Engineer: The target is a DUF488 family protein from Actinomycetes.

Target sequence: MDLRRKRAYDTADPSDGFRVLVDRLWPRGVSKERAAIDLWAKDTAPTPELRHDWHAAPDSEWGVYADRYRAQLAGESGPALRELTDALRQHPIVTLVYAAHDPEHNHAVVLEEALRALL

Starting binder: SDDGMEEVLEEEAEIWFLRFVEGAGRAAMMEFIRRARREARRRGIELRKMAYYLMDYLANKGQEAWMKGEDEIIVDMEEFLRFVEEKEAAQ

Predicted complex (target, then binder):
């Protein structure tokens, strides 16, 4: 399986394969047609509280919040994560779609890591 | 801003509101938020916690609309308050 990440604001392309939105809320200003989302896995995204705390924190603390998100994925979002992995197994190319501006420091990086460990 | 509840929602729910409730819909959503804050105070629910409940409620309504191929969400205060009551009871 080829697992990728792409910002919701970048152009969707057929080469992206199965496109999964991994944010809890829909990306501002992106139409359904433009986003071309095949699956919306909102319950794997950080909880509202975690998202709020993480977004308010300095980037130097990214690892602290990434660890809290790993704990969420192992706990309350475990069932949603397993459901997502089951849905992904039948797709040779999967793109995780996220809205955050920083392509290296965002929750989709952590979610990709967790998916790779299970797929 | 509206005493912190709106600030908590700004980073996430504003993105949502602008997509689904443009123009006149924005004013209706602001009134919805004001009513939600009043209910939080009446019920003794921390405003930040009520904001998180509202974000989850709106996320659910958005996914529901997306599944149906619809461009608009429909929100209802009575439905939201039942959602809040269920969340509070589950704790």

Analyst: All structures and outcomes here are computed predictions, with no experimental confirmation.

Engineer: The first trial combines Glu12Asp, Glu14Leu, Tyr52Glu and Asp71Ile in the binder. What happens?

Analyst: Originally, Glu12 and Asp71 form salt bridges with target Arg51 and Lys32, Glu14 grazes target Arg28, and Tyr52 rests against target Pro48, Glu49 and His52. Predicted affinity decreases, so the starting design remains the reference. The pose shifts, both bridges vanish, and Glu52 loses His52 while sitting near the similarly charged Glu49. Any of these could contribute.

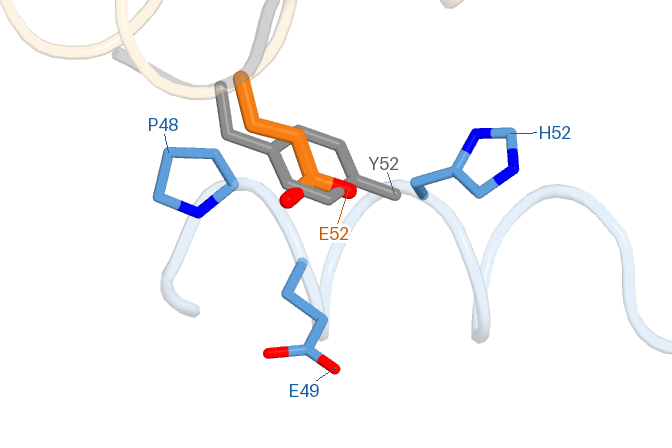
Tyr52Glu beside target Pro48, Glu49 and His52, with the old side chain gray, the new one orange and target residues blue. In every panel, a dashed line is a polar contact in that particular model; the text goes by what most predictions agree on, which may be fewer bonds.

Engineer: What about Gln63Asp, in the binder's third helix?

Analyst: Gln63 hydrogen-bonds to the backbone of target Trp40 and lies against Trp40 and Lys42. The swap underperforms badly in silico, leaving no reliable pose. Aspartate is shorter and lacks the amide donor, so it may lose both bonding and packing.

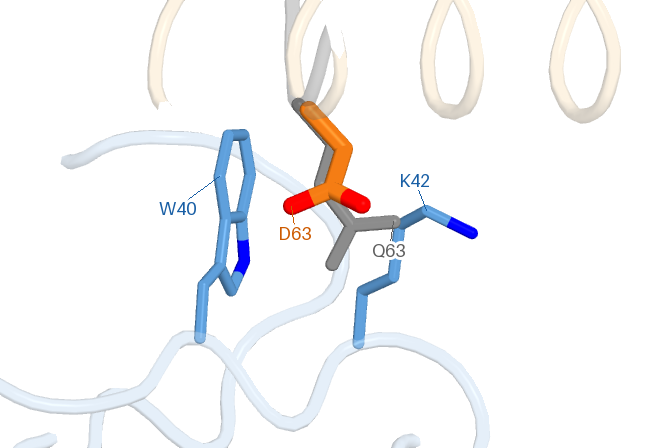
Gln63Asp with target Trp40 and Lys42.

Engineer: And Asn60Glu, a turn earlier?

Analyst: Asn60 hydrogen-bonds to target Lys42. Predicted affinity holds about level. Glutamate makes a salt bridge with that lysine, but repulsion from nearby target Asp43 may cancel the benefit.

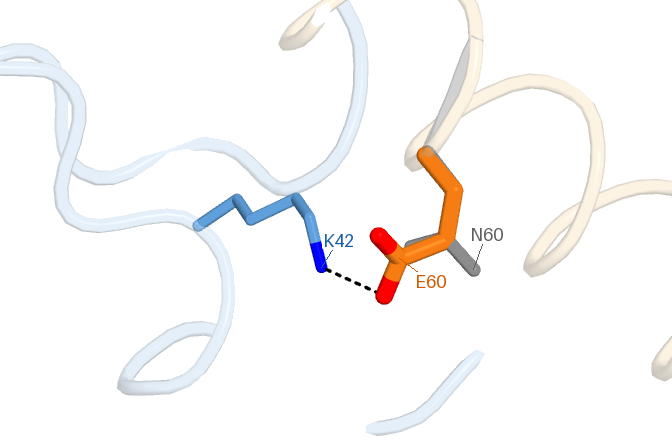
Asn60Glu with target Lys42.

Engineer: How does Trp66Phe fare, further along that helix?

Analyst: Trp66 nestles among target Trp26, Lys32, Ile37, Asp38, Leu39 and Trp40. This trial underperforms in silico. Phenylalanine retains only Trp26, Ile37 and Trp40, suggesting that the smaller ring fills the site incompletely.

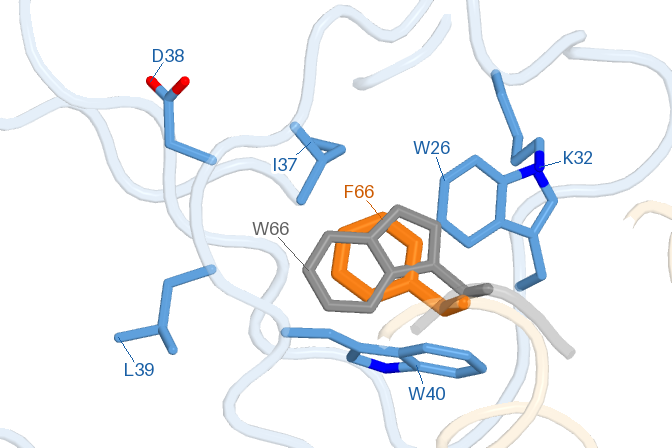
Trp66Phe among target Trp26, Lys32 and Ile37 through Trp40.

Engineer: What does Arg48Lys do?

Analyst: Arg48, also in the third helix, leans on target His52 and hydrogen-bonds to it. There is little change in predicted affinity. Lysine only brushes the histidine, so that bond seems dispensable.

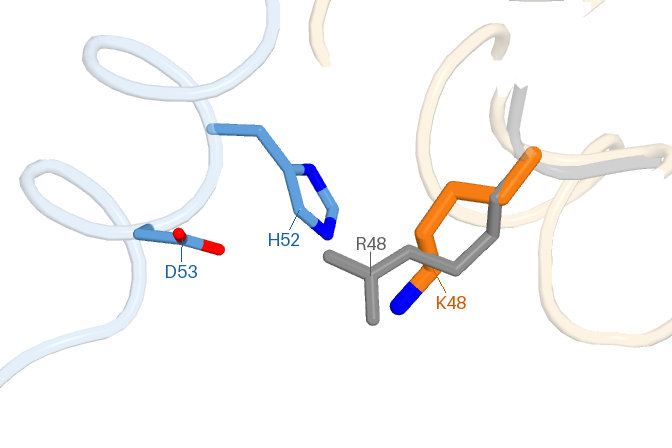
Arg48Lys with target His52 and Asp53.

Engineer: Back at binder position 63, what about Gln63Val?

Analyst: Glutamine supplies the bond to the target's Trp40 backbone, plus packing against Trp40 and Lys42. Predicted affinity decreases. Valine preserves the packing, but its side chain cannot hydrogen-bond, which probably accounts for the cost.

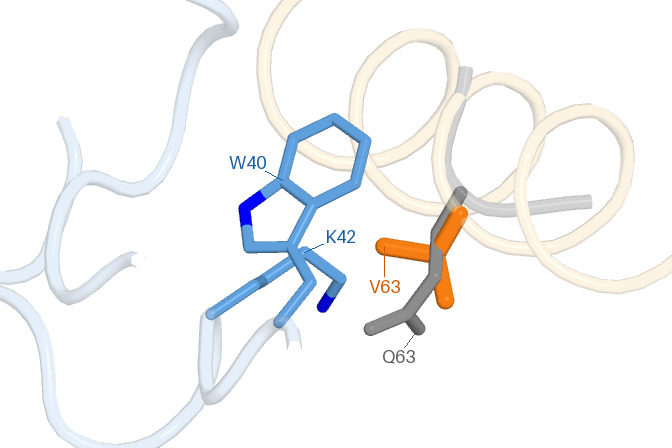
Gln63Val with target Trp40 and Lys42.

Engineer: And Arg19Phe, on the binder's first strand?

Analyst: Arg19 hydrogen-bonds to the backbone of target Val30. The variant roughly matches the reference in silico. Phenylalanine settles against target Arg28, while binder Ile15 loses its contact there, perhaps an even trade.

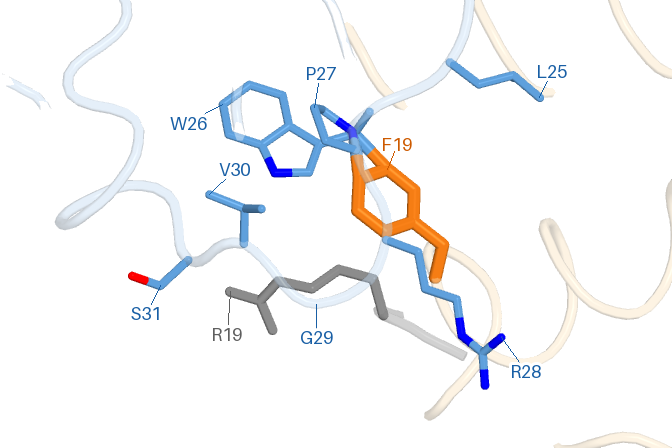
Arg19Phe beside the target stretch from Leu25 to Ser31.

Engineer: Next door, what comes of Phe20Trp?

Analyst: Phe20 sits against target Trp26. Predicted affinity is essentially unchanged. Tryptophan finds no lasting contact, so the original packing probably contributes little.

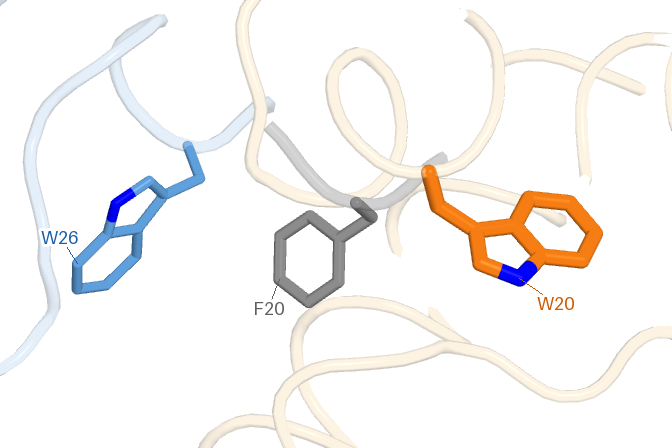
Phe20Trp with target Trp26.

Engineer: How about Trp66Met?

Analyst: The binder's tryptophan spans the target patch around Trp26, Ile37 and Trp40. Predicted affinity decreases sharply, and the complex cannot be placed with confidence. A flexible chain presumably replaces the broad, flat indole even less well than phenylalanine does.

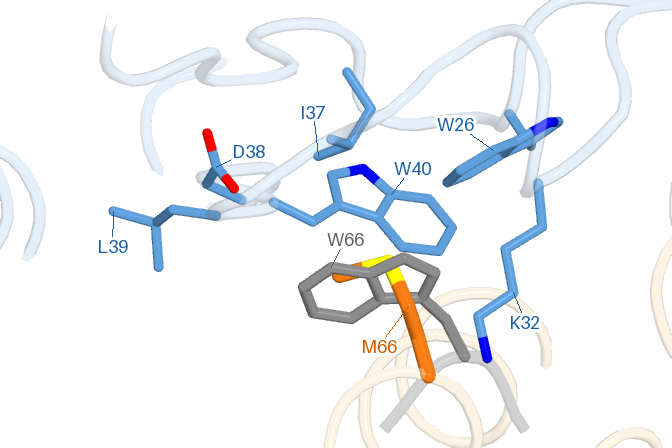
Trp66Met among target Trp26, Lys32 and Ile37 through Trp40.

Engineer: What happens with Phe17Pro, in the loop after the binder's first helix?

Analyst: Phe17 has no persistent target contact. The swap outperforms in silico and becomes the reference. Proline makes no steady contact either, but binder Ile15 moves from target Arg28 to Trp26, and binder Trp16 trades target Leu25 for Lys32. Proline restricts the backbone and may shape the loop to position those neighbors better.

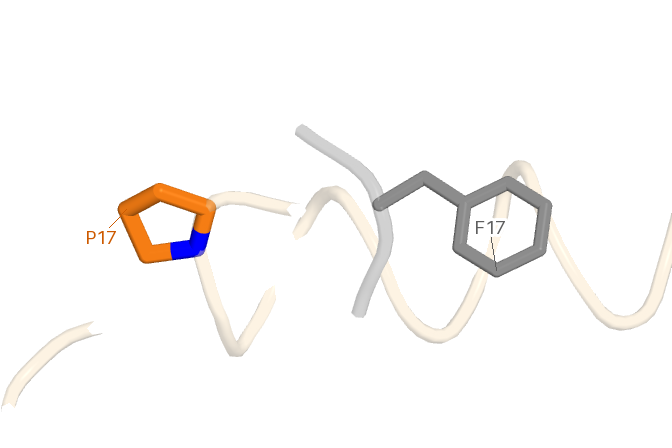
Phe17Pro, with the old binder overlaid on the new pose and no target residue near enough to draw.

Engineer: With Pro17 carried forward, what does Glu86Arg do?

Analyst: Glu86, in the binder's fourth helix, has no regular partner on the target. Predicted affinity stays about the same. Arginine finds none either, which likely explains why the charge reversal is tolerated.

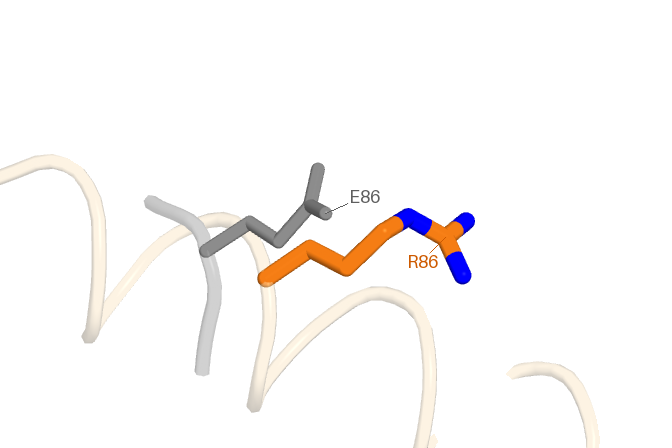
Glu86Arg, with no target residue close enough to show.

Engineer: And Glu11Lys, Arg48Glu, Asn60Gln and Glu70Gln together?

Analyst: In the reference, Glu11 forms a salt bridge with target Arg28. Arg48, Asn60 and the backbone of Glu70 hydrogen-bond to target His52, Lys42 and Lys32, respectively. The combination underperforms by a wide margin in silico. Of those links, only the backbone bond survives. Lysine plausibly suits an arginine-bearing surface poorly, but no swap can be singled out.

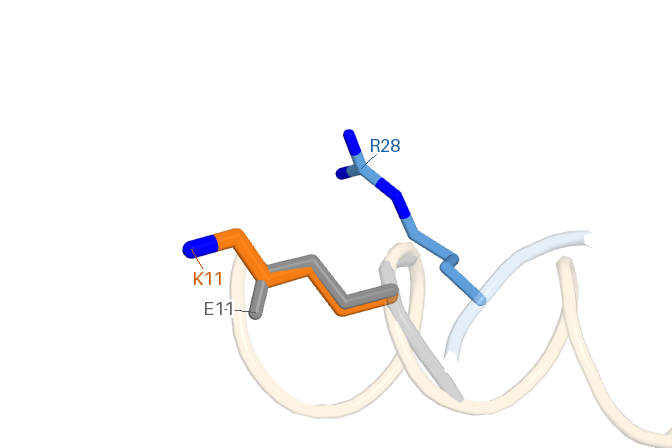
Glu11Lys with target Arg28.

Engineer: What about Ile15Gly, at the end of the binder's first helix?

Analyst: Ile15 now rests on target Trp26. The result is about a tie in silico. Glycine merely skims target Trp26, Pro27 and Gly29, but binder Trp16 gains contact with Trp26, possibly compensating.

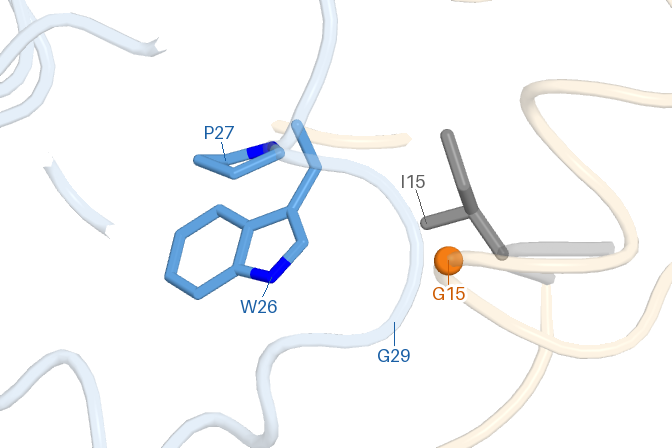
Ile15Gly with target Trp26, Pro27 and Gly29.

Engineer: How do Glu11Asp, Asn60Trp, Gln63Phe and Asp71Glu fare as a set?

Analyst: Glu11 and Asp71 pair with target Arg28 and Lys32, while Asn60 and Gln63 hydrogen-bond to target Lys42 and Trp40. Predicted affinity decreases steeply, with no trustworthy pose to inspect. Losing Gln63 is a reasonable suspect given its individual trials, and the bulky rings may crowd the site, though the effects cannot be separated.

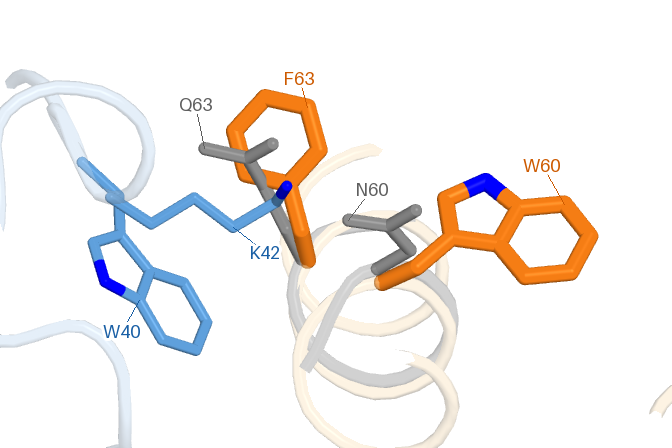
Gln63Phe and Asn60Trp with target Trp40 and Lys42.

Engineer: And Trp66Ile?

Analyst: Trp66 still covers target Trp26, Lys32 and Ile37 through Trp40. In silico, this variant greatly underperforms the reference. No dependable pose emerges. As with methionine, being hydrophobic appears insufficient without a wide aromatic face.

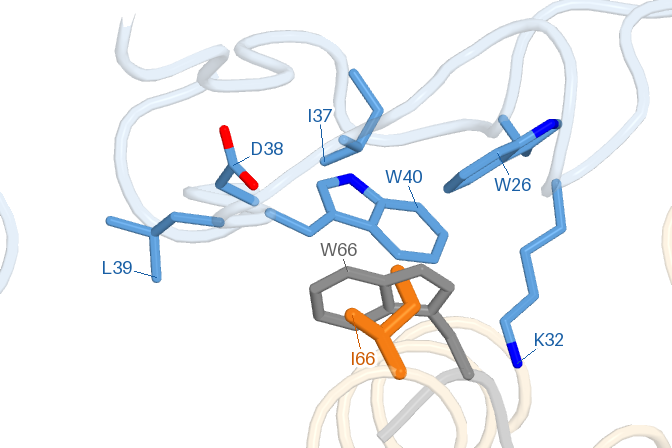
Trp66Ile among target Trp26, Lys32 and Ile37 through Trp40.

Engineer: What comes of combining Ile15Gly, Glu46Pro, Gly62Ala and Glu86Arg?

Analyst: Ile15 lies against target Trp26, and Gly62 in the third helix hardly reaches target Trp40. Neither Glu46, in a loop, nor Glu86 steadily contacts the target. Predicted affinity increases, and all four swaps enter the reference. Ala62 now packs against Trp40. Binder Trp16 and Ala59 gain target Trp26 and Lys42, respectively, while binder Trp66 loses target Lys32.

Ile15Gly and Glu86Arg are each neutral alone, which points toward the other swaps or a joint effect. Alanine may fill a gap and steady the helix, and proline may stiffen its loop, but neither is tested separately.

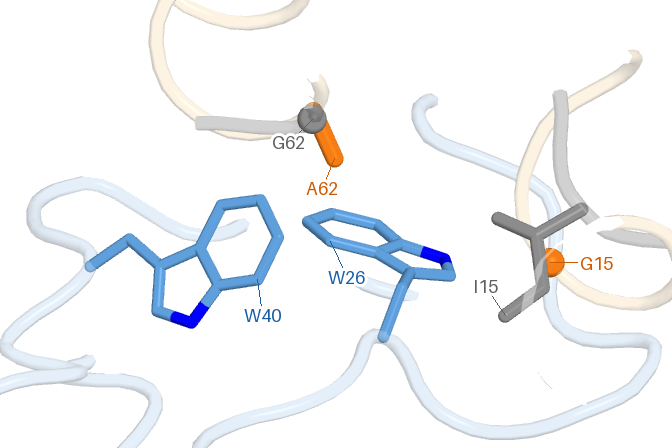
Ile15Gly and Gly62Ala with target Trp26 and Trp40.

Engineer: What does Glu12Ile do, in the binder's first helix?

Analyst: By now, Glu12 only grazes target Leu25. The swap outperforms in silico and is kept. Isoleucine touches Leu25 just as lightly, so its own contacts don't explain the gain. Elsewhere, binder Gly15 gains a backbone hydrogen bond to target Lys32, and binder Trp16 meets target Trp40. Binder Ala59 loses target Arg24, and binder Asp71 loses its bridge to Lys32. The benefit may come from this rearrangement.

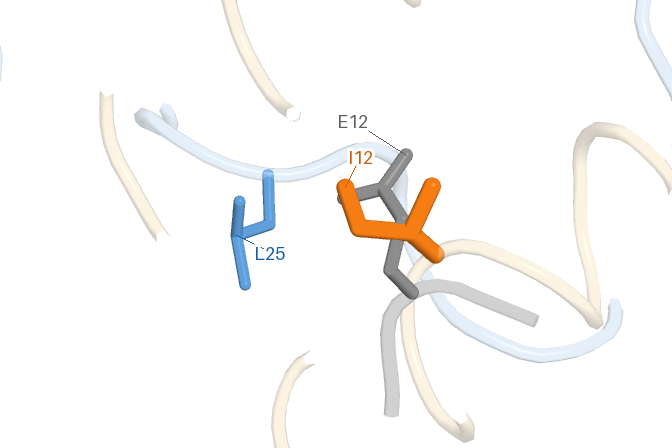
Glu12Ile with target Leu25.

Engineer: Which design is best overall?

Analyst: The one carrying Glu12Ile, Ile15Gly, Phe17Pro, Glu46Pro, Gly62Ala and Glu86Arg. It far outperforms the start in silico, with a confidently predicted interface.

Final binder: SDDGMEEVLEEIAEGWPLRFVEGAGRAAMMEFIRRARREARRRGIPLRKMAYYLMDYLANKAQEAWMKGEDEIIVDMEEFLRFVERKEAAQ

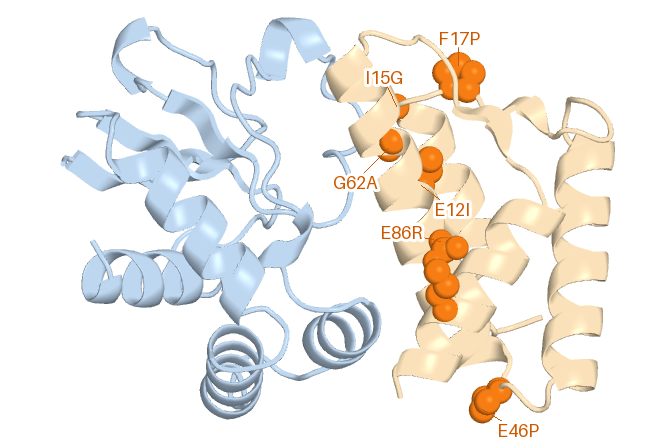
The whole final complex, with the target pale blue, the binder pale orange and side chains that differ from the start as orange spheres.

Engineer: So what does this target want from a binder?

Analyst: The predictions favor an interface built on the binder's third helix. Position 66 wants tryptophan's broad ring against the target patch around Trp26, Ile37 and Trp40. Position 63 wants glutamine's amide to reach the Trp40 backbone, and a small alanine fits alongside at 62. In the final model, binder Tyr52 covers target Pro48, Glu49 and His52, binder Asp56 pairs with target Arg24, and binder Asn60 bonds to target Lys42, though glutamate serves about as well at 60.

Beyond that helix, binder Trp16 lies against target Trp26, Lys32 and Trp40, with proline favored next to it at 17. Acidic binder Glu11 and Glu14 now pair with target Arg51 and Arg28, although their individual worth is untested, and isoleucine is preferred over glutamate at 12.

The predictions argue against shrinking Trp66, especially to a nonaromatic side chain, and against giving up Gln63's hydrogen bond. More tentatively, since the evidence comes from combined swaps, they discourage placing an acid beside target Glu49 or stripping several polar contacts at once.